# Reading a nanobody–toxin interface, one edit at a time

Our target was a bacterial toxin: MYKLSNLAAKDFEGIFEYTLVNFGIRKADEYTKNLHDVLEVISPNPLIGIECTEIAVGVRRHNHSKHAIFYRYRTDDIFVIRILHQQMEPLKHFYFE

Our starting nanobody, numbered sequentially along its chain, was: EVQLVESGGGLVQPGGSLTLSCAASGFIYRIIAWAWYRQAPGKKRELVAGVLNSGRTYDMDSVKGRFTISRDNAKNSVYLQMNSLRAEDTAVYYCAALVYLPDDYAGIYWGQGTLVTVSS

Backbone model:
Amino acid sequence: MYKLSNLAAKDFEGIFEYTLVNFGIRKADEYTKNLHDVLEVISPNPLIGIECTEIAVGVRRHNHSKHAIFYRYRTDDIFVIRILHQQMEPLKHFYFE
Amino acid sequence: EVQLVESGGGLVQPGGSLTLSCAASGFIYRIIAWAWYRQAPGKKRELVAGVLNSGRTYDMDSVKGRFTISRDNAKNSVYLQMNSLRAEDTAVYYCAALVYLPDDYAGIYWGQGTLVTVSS
């Protein structure tokens, strides 16, 4: 089970909208379904992400396709903090839009 | 917990019309985006139409010009007006929503589905 921060939900919608505008509805649905599926793989296996202490203690990173998923492991779930394009500088974008 | 409930499905002849509704209930800060999916027997669920936070709407090519999505934020509801229905539109229709919750997190929620049957 995973939960999204408000900023991660905005990231998710932005990814969908960018893909929709540039590649069409079928590609947008496929990419976001695949992203959802990756989050469902991380949920029972939260340690597969690499520790990312340069951002904050307890933050892990898992790369998927063109995006990096930043999350914390919690007792009953994972908390997805951000989903950023891999070309973005994480420290510039993690805490700000 | 947030619940989404669809209604408006039924049996209709080819060329007919139906309006699907989906209402959200629960402790909700804001509904950001809505989508309608459908799943025909033996097939994968597919995205049909949606409305984004920006207000932009989108739909799949096979329903373009026939289906219209709209939202009513005051009622936490989304609608799908389906016109000129065809046999290939027969499916269970699901609504989905991206929802902000009061405790600083968000989630994607799904309804239980409503059956639309288009039969000659």

Every structure and every rise or fall in binding here was computed, and none was checked by experiment.

## Step 1: Tyr105Ile

Let's begin in the nanobody's CDR3, where Tyr105 rested against the toxin's Lys3. With Tyr105Ile, computed binding went down, and the starting design remained the incumbent, our best so far. The variant could not be placed reliably on the toxin, so its contacts offered no explanation.

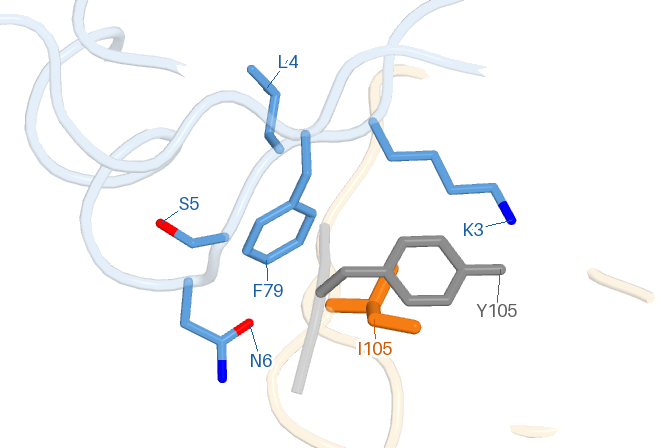
Tyr105Ile near toxin Lys3, Leu4, Ser5, Asn6 and Phe79, with the old side chain gray, the new one orange and the toxin's residues blue. These views use one predicted model apiece and draw its polar contacts as dashes; the text follows the consensus of the predictions, so the two can differ.

## Step 2: Asn53Gly

Over in CDR2, Asn53Gly removed the side chain from a residue whose backbone hydrogen-bonded to the toxin's Glu13. The predicted gain was large, and this variant became the incumbent. Notice that glycine kept the same bond. Perhaps its flexibility let the loop meet the toxin's helix with less strain.

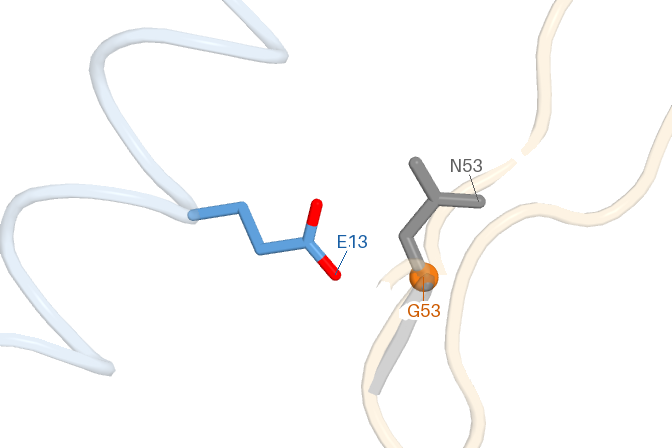
Asn53Gly beside toxin Glu13.

## Step 3: Tyr105Ile

With Gly53 in place, the nanobody's Tyr105 touched toxin Lys3 and Phe79 and hydrogen-bonded to Arg74. Here Tyr105Ile came out ahead in the prediction and was carried forward. Isoleucine kept only the Lys3 contact, but its neighbour Asp104 now lay against toxin Ser5 and Asn6, bonding to the latter's backbone. The smaller side chain may have let CDR3 settle differently. The lesson was that one edit could rank in opposite directions on different backgrounds.

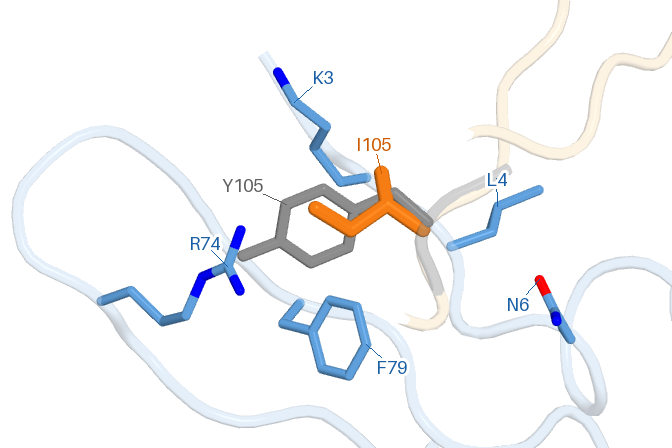
Tyr105Ile among toxin Lys3, Leu4, Asn6, Arg74 and Phe79.

## Step 4: Tyr58Met

Tyr58Met replaced a CDR2 ring that covered the toxin's Phe16, Leu20 and Ile25. The variant ranked far lower and was dropped. It gave no dependable structure, but a flexible methionine plausibly covered this hydrophobic patch less well than a broad, flat ring.

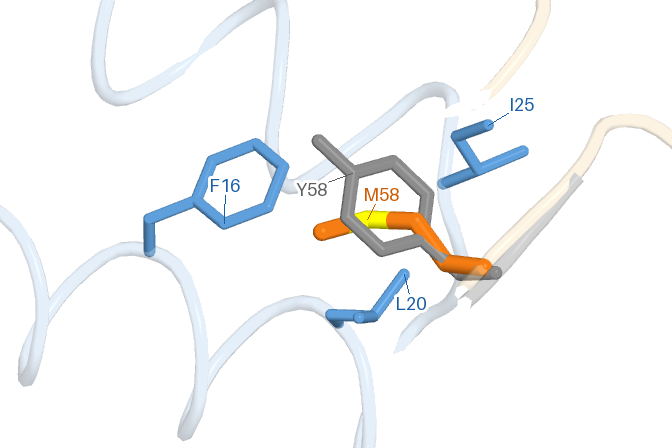
Tyr58Met, laid onto the earlier design's pose, with toxin Phe16, Leu20 and Ile25.

## Step 5: Arg56Asn

Nearby in CDR2, Arg56 leaned on the toxin's Glu17 and formed a salt bridge with it. Arg56Asn brought a large predicted loss, so arginine stayed. Asparagine still hydrogen-bonded to Glu17, but a short, neutral side chain was probably a poor substitute for the charge pair. The nanobody's Asp104 also lost its contact with toxin Ser5 and its bond to the Asn6 backbone.

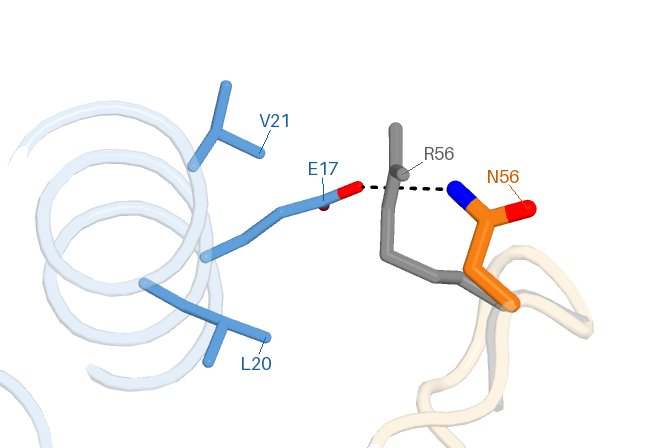
Arg56Asn facing toxin Glu17, Leu20 and Val21.

## Step 6: Tyr100Phe

What about removing a single hydroxyl? Tyr100Phe did that to a CDR3 residue that touched the toxin's Asn6 and hydrogen-bonded to its backbone. The calculation strongly disfavored it, and the incumbent stood. Phenylalanine touched toxin Asn6, Ala9 and Lys10 but made no hydrogen bond, and the nanobody's Tyr37 lost its packing against toxin Asp29. The wider contact apparently could not replace a polar anchor.

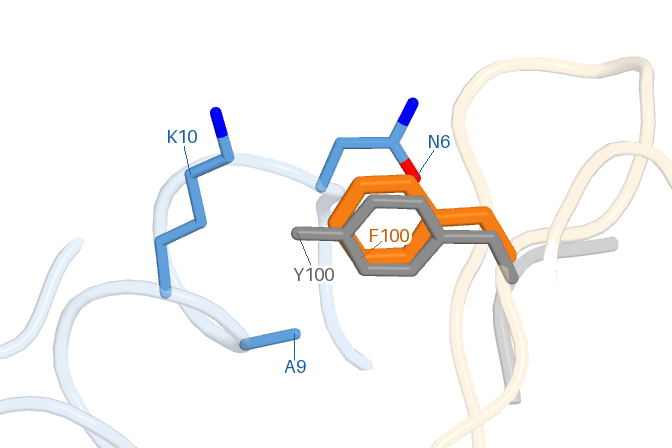
Tyr100Phe alongside toxin Asn6, Ala9 and Lys10.

## Step 7: Ile108Trp

Further along CDR3, Ile108 sat against the toxin's Phe12. With Ile108Trp, computed binding went down sharply, and the edit was discarded. No trustworthy complex emerged, so we could only suspect that tryptophan was too bulky for the space.

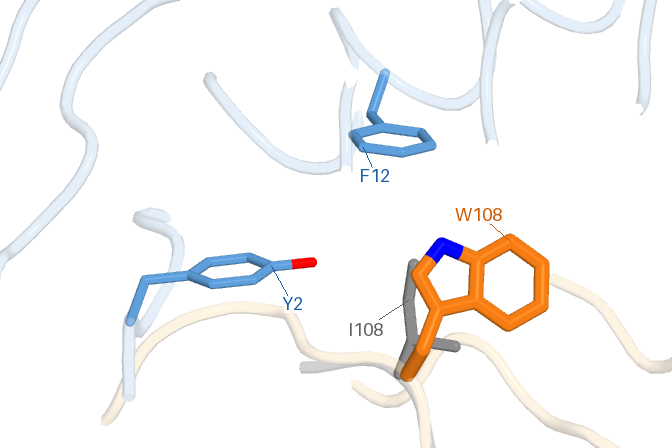
Ile108Trp, superimposed on the earlier design's pose, with toxin Tyr2 and Phe12.

## Step 8: Arg56His

Arg56His took us back to the nanobody's salt bridge with toxin Glu17. Histidine came out far behind in the prediction and was not kept. Its placement was uncertain, but histidine is shorter than arginine and mostly uncharged at neutral pH. As with asparagine, the result suggested a need for reach and positive charge.

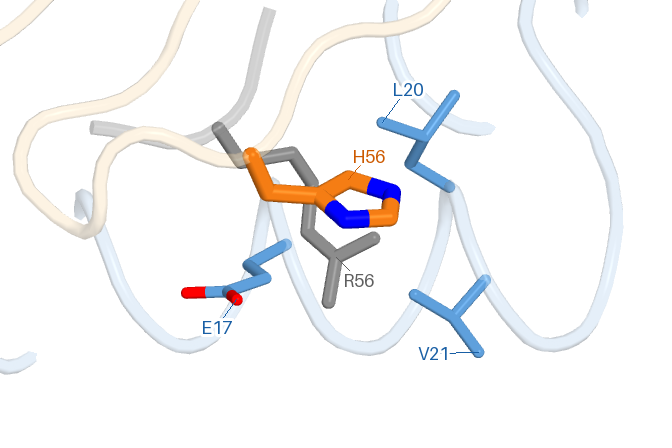
Arg56His near toxin Glu17, Leu20 and Val21.

## Step 9: Tyr58Ile

Tyr58Ile put a branched side chain where the nanobody's ring met toxin Phe16, Leu20 and Ile25. The predicted loss was large, and tyrosine remained. The model settled on no clear binding arrangement. Taken with methionine, this suggested that hydrophobicity alone was insufficient and that the ring's shape mattered.

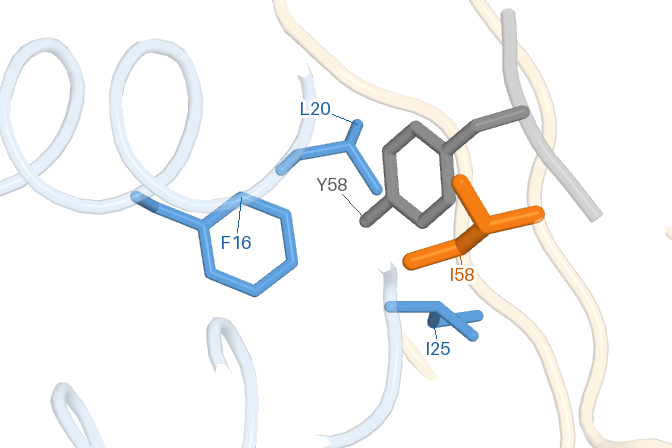
Tyr58Ile with toxin Phe16, Leu20 and Ile25.

## Step 10: Asp104Leu

Now consider CDR3's Asp104, which touched toxin Ser5 and Asn6 and bonded to the Asn6 backbone. Asp104Leu ranked far lower, leaving the incumbent in place. We had no reliable geometry to inspect, but leucine's side chain cannot hydrogen-bond, a likely handicap at this polar site.

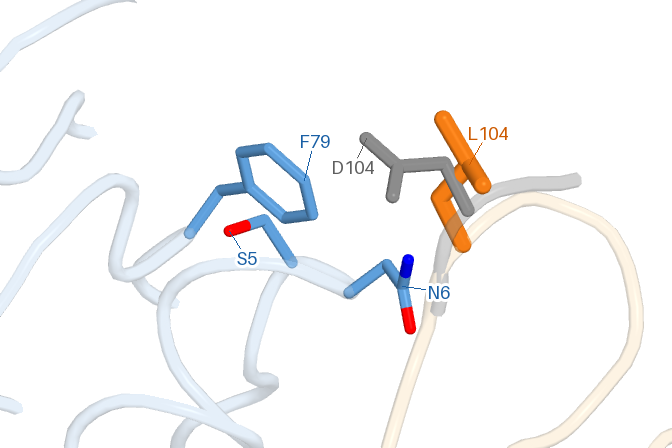
Asp104Leu beside toxin Ser5, Asn6 and Phe79.

## Step 11: Asp59Met

Asp59Met changed a CDR2 residue that only grazed the toxin's Ile25. It was heavily disfavored by the calculation and set aside. The variant lacked a convincing bound structure, and so faint an original contact did not explain so large an effect.

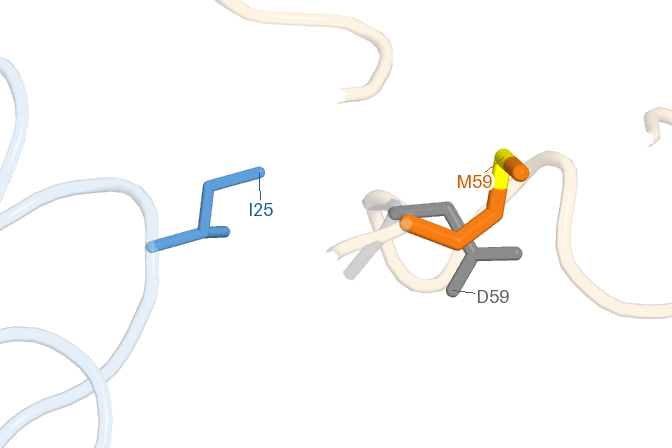
Asp59Met, laid onto the earlier design's pose, near toxin Ile25.

## Step 12: Ile105Leu

Ile105Leu swapped one isomer for another where CDR3 touched toxin Lys3. Computed binding went down, so isoleucine stayed. Leucine touched toxin Phe79 instead. Next door, the nanobody's Asp104 lost its contact with toxin Ser5 and traded its side-chain bond to Asn6 for one between backbones. Branching at position 105 may therefore have influenced how its neighbour sat.

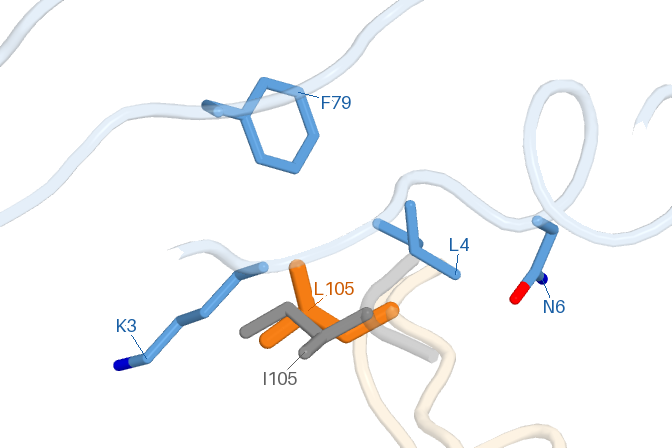
Ile105Leu among toxin Lys3, Leu4, Asn6 and Phe79.

## Step 13: Ala106Val

The nanobody's Ala106 nestled against toxin Leu4, their backbones joined by a hydrogen bond. Ala106Val produced a large predicted loss and went no further. The new contacts could not be assigned with confidence, but valine's extra bulk may have held the two backbones apart.

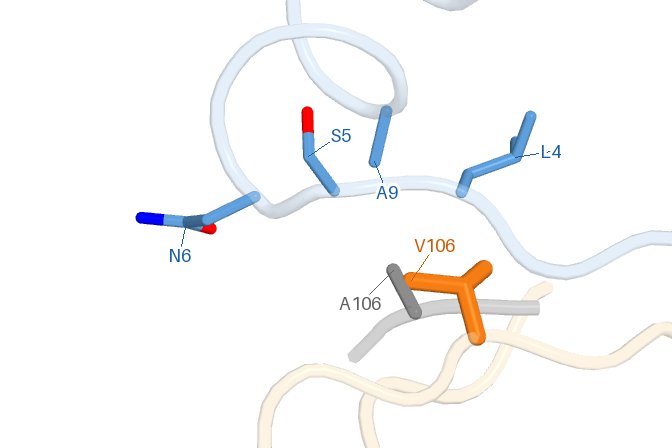
Ala106Val near toxin Leu4, Ser5, Asn6 and Ala9.

## Step 14: Asp104Met

Asp104Met brought a long, flexible side chain to the spot where the nanobody's aspartate met toxin Ser5 and Asn6. In the prediction it came out far behind, and the incumbent held. Methionine bonded to Asn6 only backbone to backbone, and the nanobody's Leu52 lost contact with toxin Glu13. As with leucine, the missing carboxylate was the likely cost.

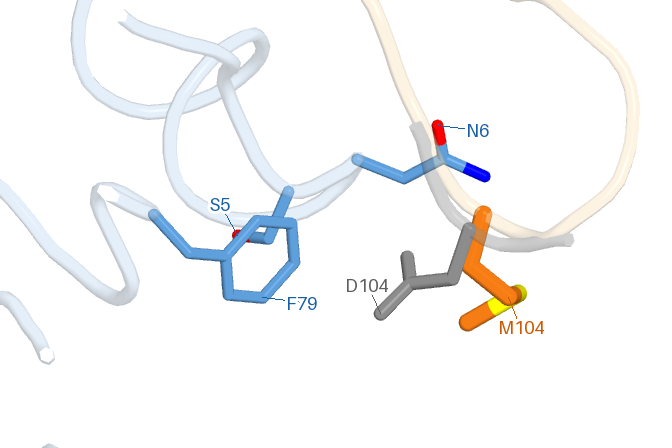
Asp104Met with toxin Ser5, Asn6 and Phe79.

## Step 15: Ala106Ile

Ala106Ile returned to the CDR3 residue paired with the backbone of toxin Leu4. This variant ranked far lower, and alanine was retained. Its binding mode was unresolved, but valine and isoleucine together suggested little room for a branched side chain.

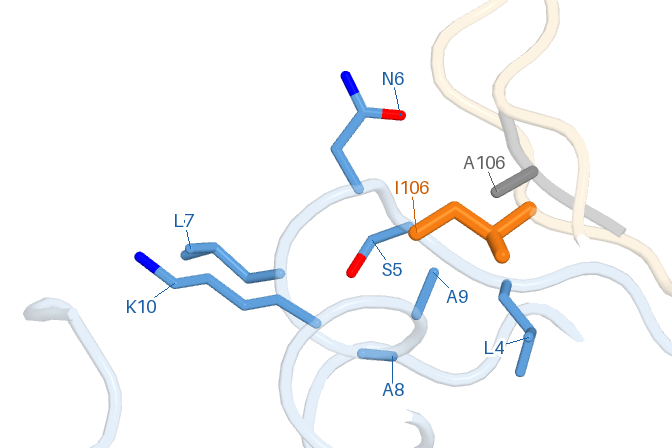
Ala106Ile, superimposed on the earlier design's pose, with toxin residues Leu4 through Lys10.

## Step 16: Asp104Ser

Asp104Ser put a small polar residue in place of the CDR3 aspartate that engaged toxin Ser5 and Asn6. Computed binding fell steeply, and the edit was dropped. Serine hardly reached either residue. Alongside leucine and methionine, it suggested that this site needed both aspartate's length and its charged, hydrogen-bonding tip.

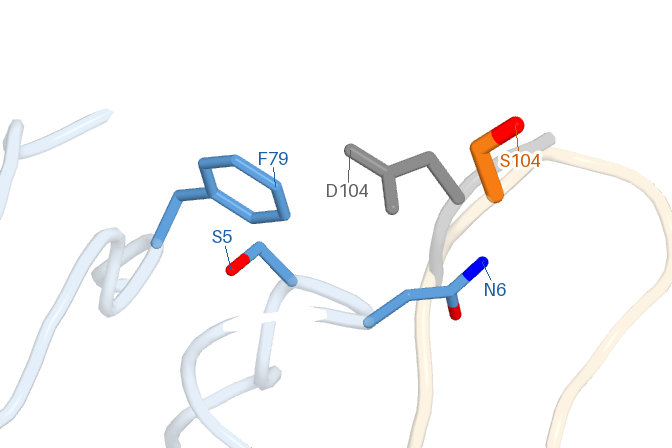
Asp104Ser near toxin Ser5, Asn6 and Phe79.

## Step 17: Ile32Ser

In CDR1, Ile32Ser changed a residue that just brushed the toxin's Glu13. The calculation favored it, making this the incumbent. Serine hydrogen-bonded to Glu13, its hydroxyl presumably suiting a carboxylate better than a hydrocarbon did. Elsewhere, the nanobody's Ser54 gained a bond to toxin Glu17, its Arg56 reached toxin Val21, and its Leu98 met toxin Glu13. Its Leu52 and Ala106 lost their packing against toxin Glu13 and Leu4, respectively, so the predicted gain may have reflected a broader adjustment.

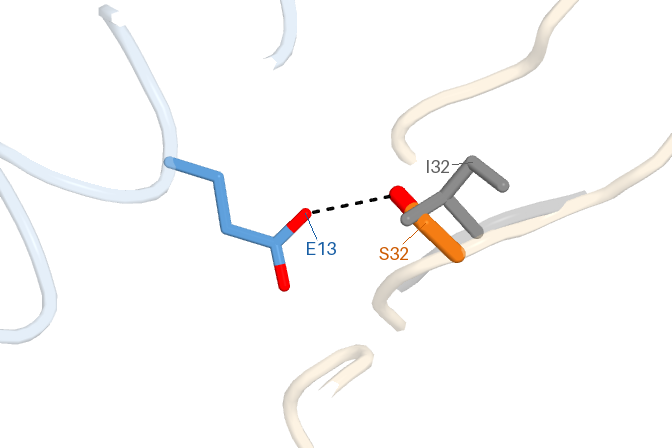
Ile32Ser beside toxin Glu13.

## What this toxin wants from a binder

The best design of the series carried Ile32Ser, Asn53Gly and Tyr105Ile. It ranked far higher than the start, and its interface was predicted with confidence.

Its sequence was: EVQLVESGGGLVQPGGSLTLSCAASGFIYRISAWAWYRQAPGKKRELVAGVLGSGRTYDMDSVKGRFTISRDNAKNSVYLQMNSLRAEDTAVYYCAALVYLPDDIAGIYWGQGTLVTVSS

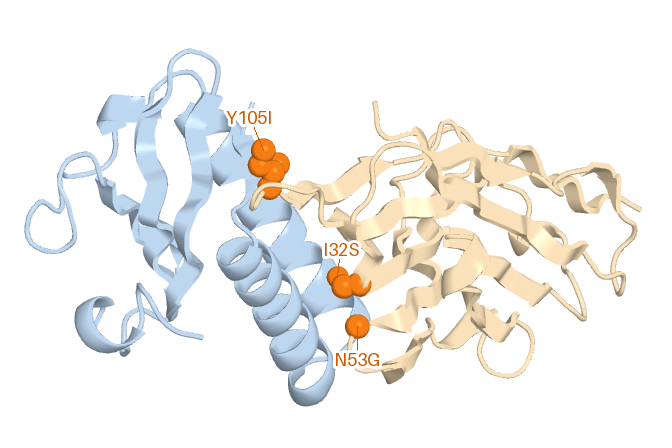
The whole final complex, with the toxin pale blue, the nanobody pale orange and the side chains that differ from the start as orange spheres.

So what should you take away? At the toxin's acidic Glu13 and Glu17, the predictions favored a nanobody with a small hydrogen-bond donor at 32, glycine at 53 and a long, positive arginine at 56. Over the toxin's hydrophobic Phe16, Leu20 and Ile25, they favored the ring of the nanobody's Tyr58. Its Tyr37, Leu47, Leu52 and Leu98 also lined the interface but were never varied.

In CDR3, the predictions favored tyrosine with its hydroxyl at 100, aspartate at 104, a small alanine at 106 and isoleucine over tryptophan at 108. Isoleucine at 105 was preferred only once Gly53 was present.

They disfavored removing the nanobody's charges at 56 and 104, replacing its ring at 58, and adding bulk at 106 or 108. Even its lightly engaged Asp59 did not tolerate methionine in the calculation, so a faint contact was no guarantee that a position was free to change.